Scientist: The target is an acyl-CoA thioesterase from Alcaligenaceae: MDLQSMLNEQAQAGTGGSFRFEMPVRWGDHDSLDHVNNTVYFRFMEETRVHCARACGIGGPETTRNIVLANVSCTFLRPIHWPAIVLIEKRLLKVGRSSVEFEIEISVKGEEGLCARAHTVVVGIDRETGRSSPWSQTELEGMAKVFAAPEA

The starting minibinder is: GPEERVKLVEFPYRTKRGRRVTIQIYRYPDGRLELVILKDDDEPVVTLTIIQNITLEQLIRMARAVADEVDRQ

This is the structural model for those sequences.
């Protein structure tokens, strides 16, 4: 079974790994609604996306791939207040030909329940051609390092 | 489903980076609000579900800010 098929089977079964990230809410993230501005959630997701891609060895100045956000959906469940540390958990849902789908859950360290749940699709763009192309074996290996189920 | 929602507003917006988008705001019978941002060929690129209390004016401001932020990324 190839890596792409394995990752997709594990994602569908709910047995794969996840990428976790945390970051503090900044003083300036609040708006006139007395809570974190909803646009700030997209910066949390962007920061997490960059760190995740680096952990997978995909994207960055030494690679040939740009990772572009193609679409996002997000349900805002409850507000986040300063001060807080947000916890972001990213689970792989599907590896496409030149794309990846993720589920992202955002919560606050030390609090129960989710603050937001999002779904994202990213596309791998070849930096030289400006066009999408299939994930390489090396890139799939990098994804597996982060998102495959641990060996029993 | 989408048939149950009511479109409250729809308007064009040009992001800070010059991208043309269409912003749509819907209300569902249960009071949820939905923000959809479509790029030039009517392809949805953002869909947000909001259950918090928010005025329409605040939501329109948020929609523009989200469009700019997502386009920046």
């Amino acid at each position: 079974m190839d890596l792409q098929s394995m990752l997709n089977e594990q994602a569908q079964a709910g047995t794969g790994g996840s990428f976790r990230f945390e970051m503090p809410v900044r003083w300036g993230d609040h708006d006139s609604l007395d809570h974190v501005n909803n646009t700030v959630y997209f910066r949390f997701m962007e920061e997490t996306r960059v760190h995740c891609a680096r952990a997978c060895g995909i994207g960055g100045p030494e690679t040939t791939r740009n990772i572009v956000l193609a679409n996002v959906s997000c349900t805002f469940l409850r507000p986040i207040h300063w001060p807080a540390i947000v916890l972001i958990e990213k689970r792989l849902l599907k590896v496409g030909r030149s794309s990846v789908e993720f589920e992202i859950e955002i919560s606050v360290k030390g609090e129960e329940g989710l603050c937001a749940r999002a779904h994202t699709v990213v596309v791998g763009i070849d930096r030289e051609t400006g066009r999408s192309s299939p994930w390489s074996q090396t890139e799939l290996e990098g994804m597996a390092k982060v998102f495959a189920a641990p060996e029993a | 489903g989408p048939e149950e929602r009511v479109k409250l507003v729809e308007f064009p917006y040009r992001t800070k980076r010059g991208r043309r988008v269409t912003i749509q705001i819907y209300r569902y019978p249960d009071g949820r609000l939905e923000l959809v941002i479509l790029k030039d060929d009517d392809e949805p690129v953002v869909t947000l579900t909001i259950i918090q209390n928010i005025t329409l004016e605040q939501l329109i401001r948020m929609a523009r800010a989200v469009a700019d932020e997502v386009d920046r990324q």

Colleague: All structures and outcomes here are computed predictions, not measurements.

Scientist: How would you categorise the binder substitutions V45->T/E69->K/R72->A: affinity-enhancing, affinity-reducing or affinity-neutral?

Colleague: Affinity-reducing, as predicted against the starting design, which remains our template. On the binder's helix, E69 and R72 form salt bridges with target R43 and E46, respectively. Both bridges vanish, leaving K69 against target F42, while binder T45 keeps the backbone hydrogen bond to target V72. The lost charge pairing is the likeliest cause.

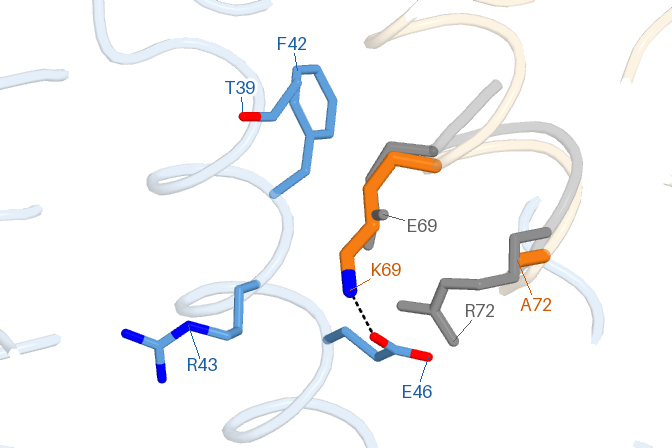
E69->K/R72->A near target F42, R43 and E46, with old side chains gray, new ones orange and target residues blue. Throughout, dashed lines are the polar contacts of just the one model drawn; the text follows the consensus of the predictions, so the two can differ.

Scientist: Does the Q58->L/E69->P candidate hold onto the target as well as the template?

Colleague: No, it is predicted to hold on far less well. Binder Q58 only grazes target L33, whereas E69 has its salt bridge. No reliable bound arrangement emerges, so the new contacts are unknown, but proline removes the charge and, lacking a backbone NH, may distort the helix.

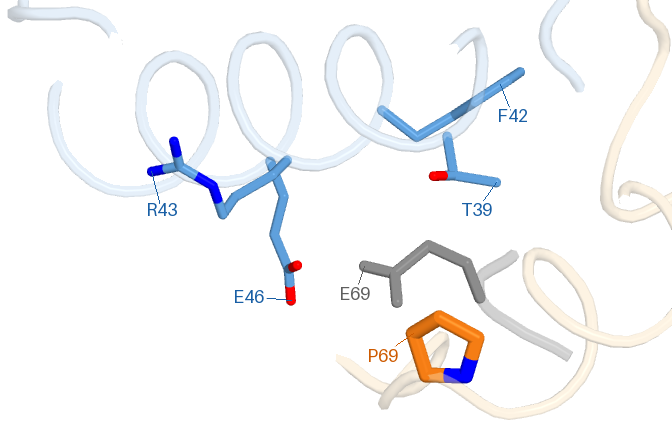
E69->P near target T39, F42, R43 and E46.

Scientist: Explain what V46->W/E69->Y does to binding.

Colleague: It greatly impairs predicted binding. In the binder's fourth strand, position 46 moves from target V72 to A70, and on the helix Y69 trades the salt bridge for packing against target F42, E46 and L69. The binder shifts, gaining some contacts but losing backbone hydrogen bonds from its V45 to target V72 and its T47 to target C74. The bulky rings may disturb the strand pairing.

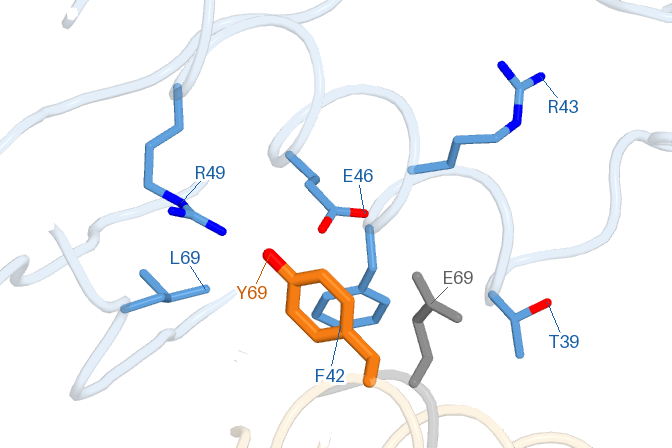
E69->Y among target F42, R43, E46 and L69.

Scientist: Does T47->L/Q73->K hurt binding?

Colleague: Yes, predicted binding suffers badly. In the template, T47 bonds to the backbone of target V72 and C74, and the terminal Q73 hydrogen-bonds to target R49 and the backbone of F42. The candidate cannot be placed with confidence. Lysine might be repelled by that arginine, but either substitution could contribute.

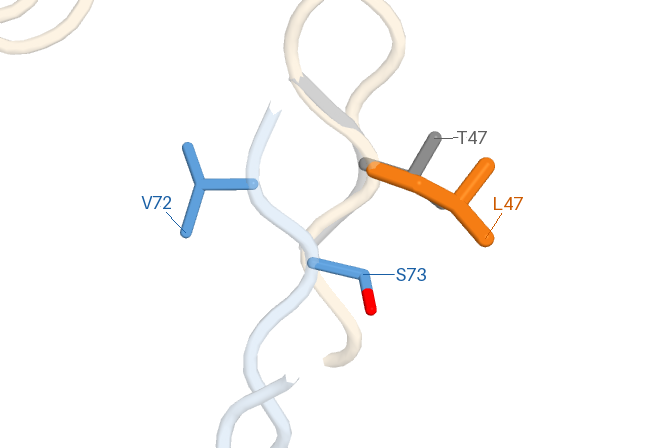
T47->L beside target V72 and S73, overlaid on the template's pose.

Scientist: Is G1->S/Q58->E affinity-enhancing, affinity-reducing or affinity-neutral?

Colleague: Affinity-neutral in the prediction, so the template stays. Binder position 1 makes no lasting contact with either side chain, and E58 gives up only a faint touch on target L33, which suggests little is at stake.

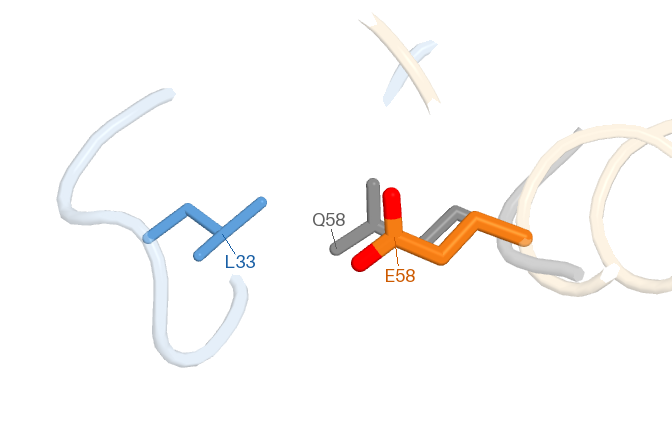
Q58->E beside target L33.

Scientist: With V45->L/V70->N, does the binder hold on as well as before?

Colleague: No, its modelled hold is much weaker. The template's V45 pairs with the backbone of target V72, and its helix residue V70 rests on target F42. The candidate has no dependable placement. Polar asparagine is plausibly a poor partner for that aromatic ring, although the larger leucine may also interfere.

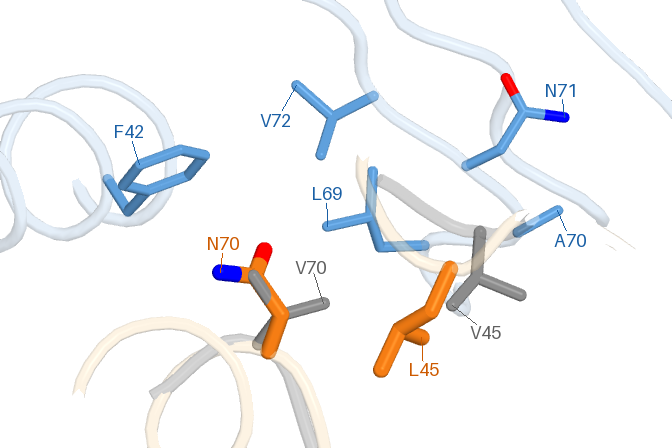
V45->L/V70->N near target F42, A70 and V72, overlaid on the template's pose.

Scientist: What does T47->Y/L48->M do to binding?

Colleague: It sharply impairs computed binding. Both positions lie in the binder's pairing strand, T47 against target S73 and L48 among target F42, C74 and F76. Without a trustworthy complex, I can only infer that tyrosine is too bulky or that flexible methionine fits the hydrophobic patch less well.

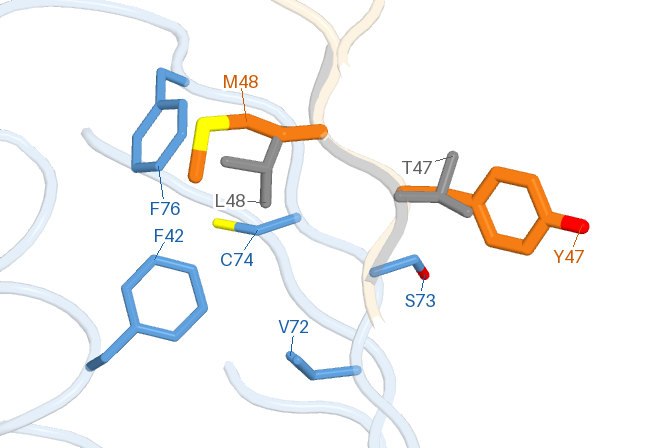
T47->Y/L48->M with target F42, S73, C74 and F76, overlaid on the template's pose.

Scientist: Does V66->K/E69->Q hurt the interaction?

Colleague: Yes, it is expected to hurt severely. Binder V66 normally sits against target T39 and F42, near E69's salt bridge. The new arrangement is uncertain, but putting a charge in a hydrophobic contact while neutralising the partner of target R43 could undermine the helix's grip.

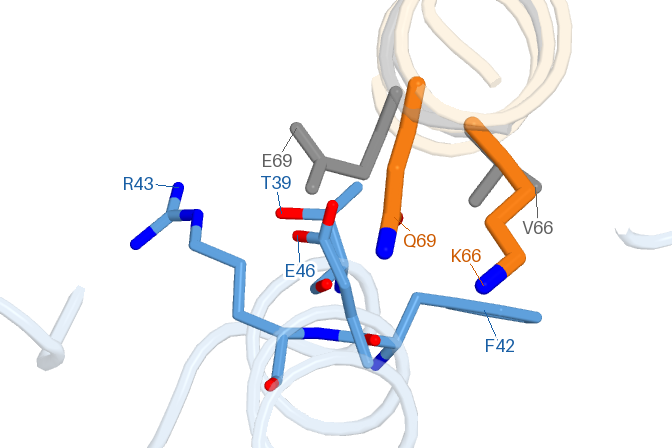
V66->K/E69->Q near target T39, F42 and R43, overlaid on the template's pose.

Scientist: Which affinity category fits Q52->I/E69->S?

Colleague: Strongly affinity-reducing, by prediction. Binder loop residue Q52 only brushes target F76, R78 and P79, while serine cannot replace E69's salt bridge to target R43. That makes position 69 the likelier culprit, though there is no reliable complex to check.

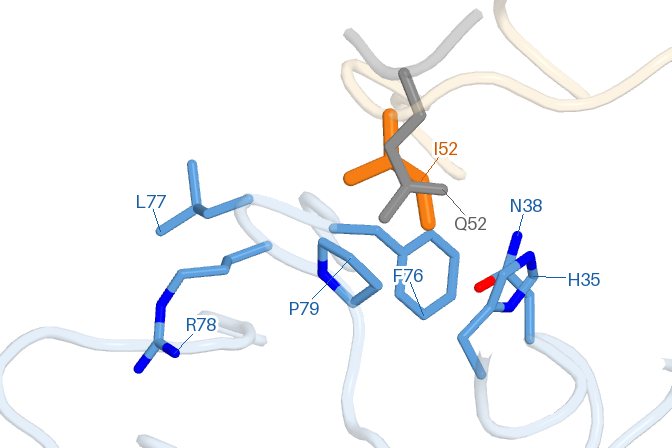
Q52->I near target F76, R78 and P79.

Scientist: Does I51->T/Q58->R/M62->G hold on as well as the template?

Colleague: No, it is predicted to hold on less well. Binder position 51 still just skims target F76 and L77, and R58 gains a hydrogen bond to the backbone of target D34. However, G62 loses methionine's packing on target N38, and binder E69 stops packing against target R43. Glycine may both leave a gap and loosen the helix.

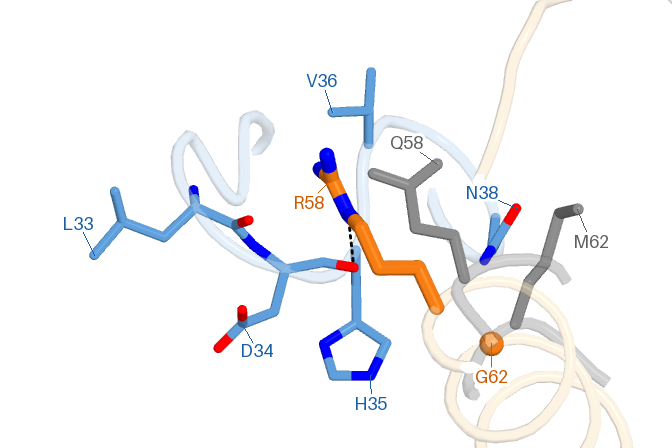
Q58->R/M62->G near target L33, D34 and N38.

Scientist: Explain the effect of T47->I/I50->F.

Colleague: It enhances predicted binding, and this candidate becomes the template. Binder I47 keeps threonine's contacts and shares its strand-friendly beta branching. Where I50 hardly reached target F76, F50 packs against both F76 and N38. Binder I51 gains a backbone bond to target F76 and packing on T75, and binder Q73 reaches target L69. The ring probably fills spare room, but neither substitution is tested alone.

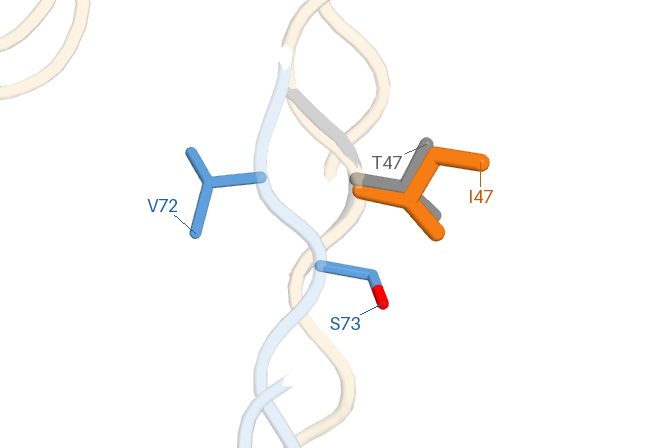
T47->I beside target V72 and S73.

Scientist: Does F50->Q/I51->S hurt this template's binding?

Colleague: Yes, the predicted loss is large. Binder Q50 hydrogen-bonds to target N38 but gives up the ring's packing, and S51 loses isoleucine's contacts with target T75, F76 and L77, including the backbone bond. This stretch seems to need hydrophobic bulk more than an added polar bond.

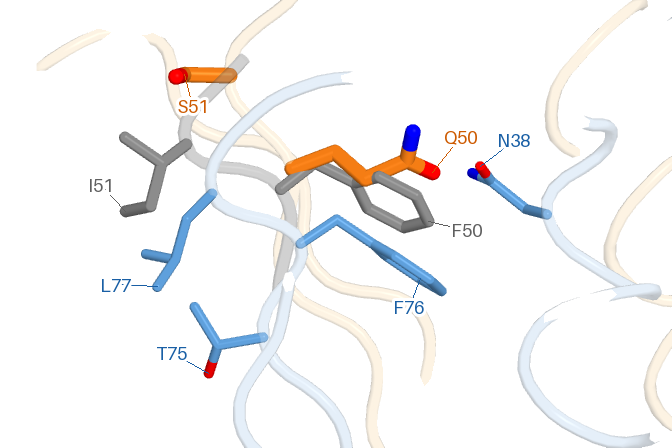
F50->Q/I51->S with target N38, T75, F76 and L77.

Scientist: How would you categorise E34->Q/I51->V?

Colleague: Affinity-enhancing in the prediction, so both substitutions enter the template. Binder V51 keeps the backbone bond to target F76 and packing on L77, though not on T75, and binder Q52 now meets target P79. Position 34, in the binder's third strand, has no stable contact before or after. Smaller valine may let the loop settle, but the contacts do not clearly explain the gain.

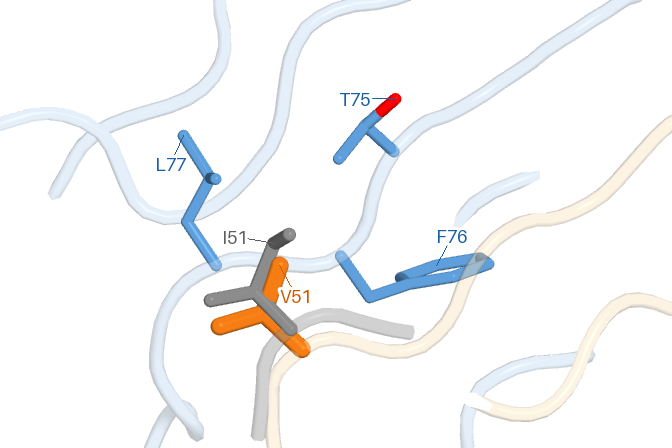
I51->V beside target T75, F76 and L77.

Scientist: Does the N53->D/M62->L/A65->D candidate hold on as well as before?

Colleague: Yes, and it is predicted to hold even better, becoming the template. Binder L62 packs against target N38 as methionine did, D65 only grazes target T39 as alanine did, and position 53 still lacks a lasting contact. Binder Q52 shifts its packing from target P79 to F76. These small differences leave the cause unclear.

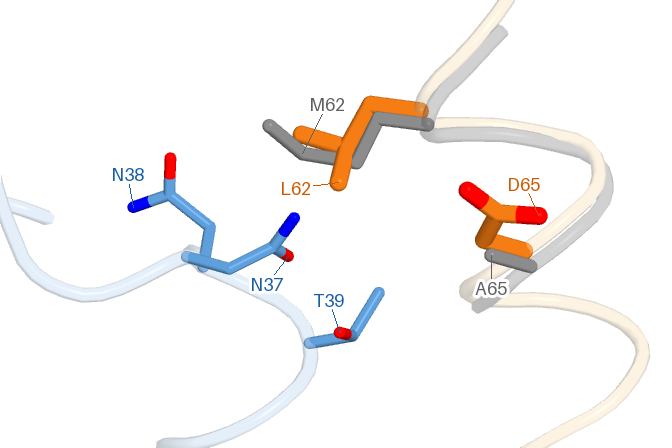
M62->L/A65->D near target N37, N38 and T39.

Scientist: What does F50->L/Q58->E/E69->M do to binding?

Colleague: It greatly impairs modelled binding. Binder L50 still meets target F76, but E58 loses what is now a packing contact with target L33, and M69 swaps the salt bridge for contact with target T39 and F42. Binder Q52 and Q73 also lose their bonds to the backbone of target F76 and F42, respectively. The new packing apparently cannot compensate.

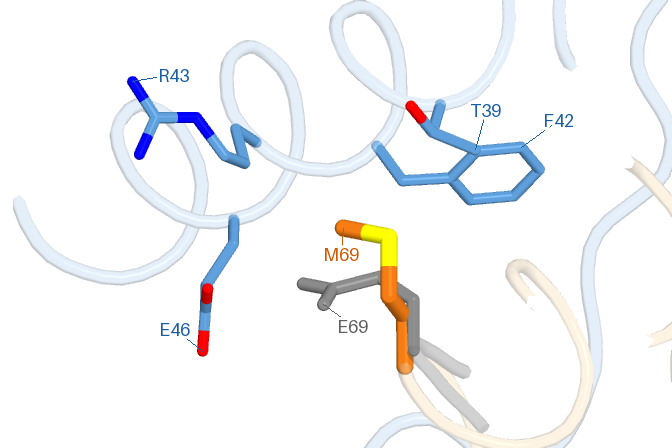
E69->M near target T39, F42 and R43.

Scientist: Does V45->N/L62->A/Q73->K hurt binding?

Colleague: Yes, heavily, according to the prediction. Binder N45 adds a backbone bond to target A70, but A62 no longer reaches target N38. Binder K73 loses glutamine's hydrogen bonds and packing, and sits near the positive target R49. Repulsion would fit both candidates carrying this lysine, although neither isolates it.

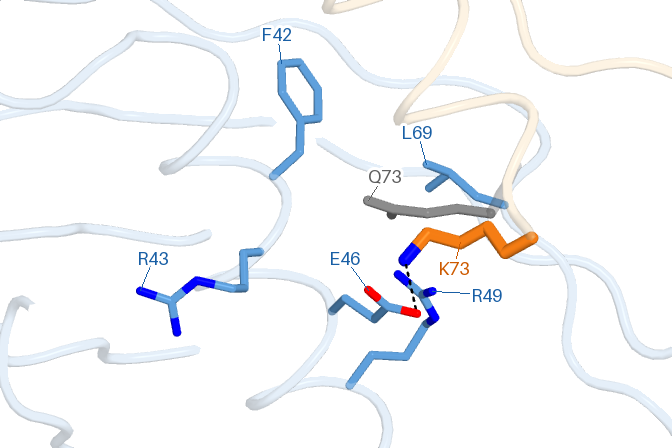
Q73->K among target F42, E46, R49 and L69.

Scientist: Where does E69->Y/Q73->G fall: enhancing, reducing or neutral?

Colleague: It is computed to be strongly affinity-reducing. Binder Y69 lies against target F42 and R43 and hydrogen-bonds to E46, but forms no salt bridge. Binder G73 merely brushes target V68, with glutamine's bonds gone. The end of the helix probably loses its anchoring.

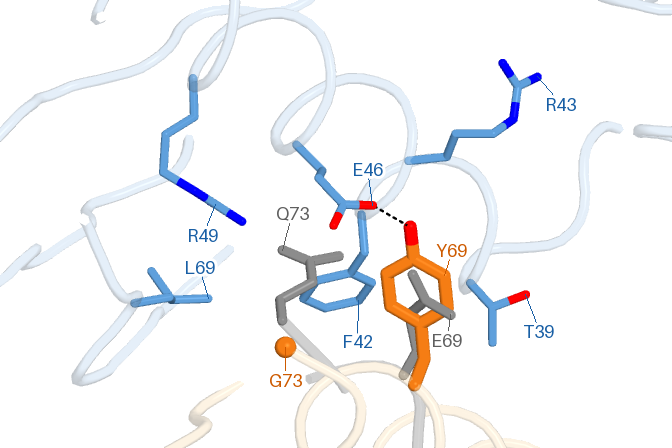
E69->Y/Q73->G near target F42, R43, E46 and R49.

Scientist: Does L48->E/E69->F hold on as well as the template?

Colleague: No, its expected hold is far weaker. No credible complex emerges, but glutamate would bring a charge into the hydrophobic patch that binder L48 fills, at target F42, C74 and F76. Phenylalanine also cannot keep the salt bridge with target R43. Either could be costly.

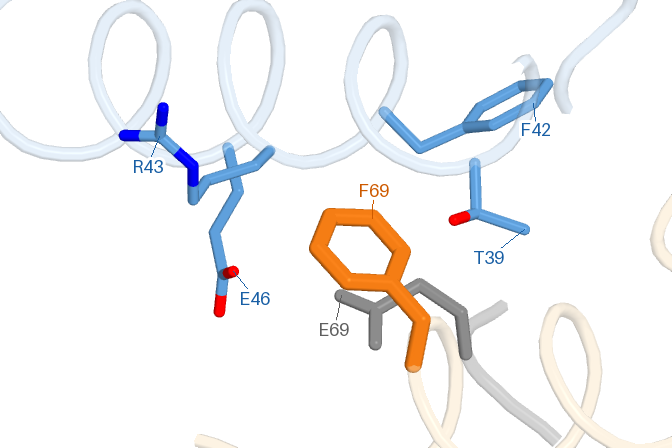
E69->F near target T39, F42, R43 and E46.

Scientist: Which design is best overall?

Colleague: The template carrying E34->Q/T47->I/I50->F/I51->V/N53->D/M62->L/A65->D, which has a confidently modelled interface and is predicted to bind far better than the start: GPEERVKLVEFPYRTKRGRRVTIQIYRYPDGRLQLVILKDDDEPVVILTFVQDITLEQLIRLARDVADEVDRQ

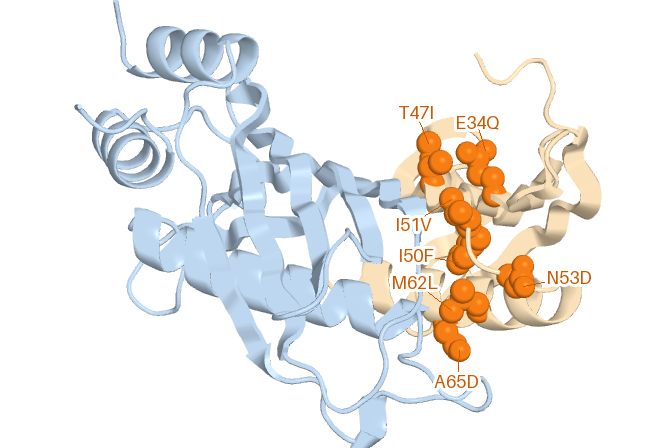
The whole final complex, with the target pale blue, the binder pale orange and side chains that differ from the start as orange spheres.

Scientist: What does this target want from a binder?

Colleague: The predictions favor a strand and adjoining loop, binder positions 45 to 52, whose backbone pairs with target V72, C74 and F76. They favor hydrophobic side chains of fitting size along it: beta-branched residues at 47 and 51, leucine at 48 in the patch around target F42, and phenylalanine at 50 against target F76.

On the binder's helix, they favor leucine or methionine at 62 against target N38, and valines at 66 and 70 against target F42. Polar partners complete the site: binder E69 for target R43, binder R72 for target E46, and binder Q73 for target R49 and the F42 backbone. Every candidate replacing E69 fares worse, though always alongside other substitutions.

With the same caution, the predictions argue against charged or polar residues at the hydrophobic contacts, large rings at binder positions 46 and 47, lysine at 73, and proline or glycine within the helix.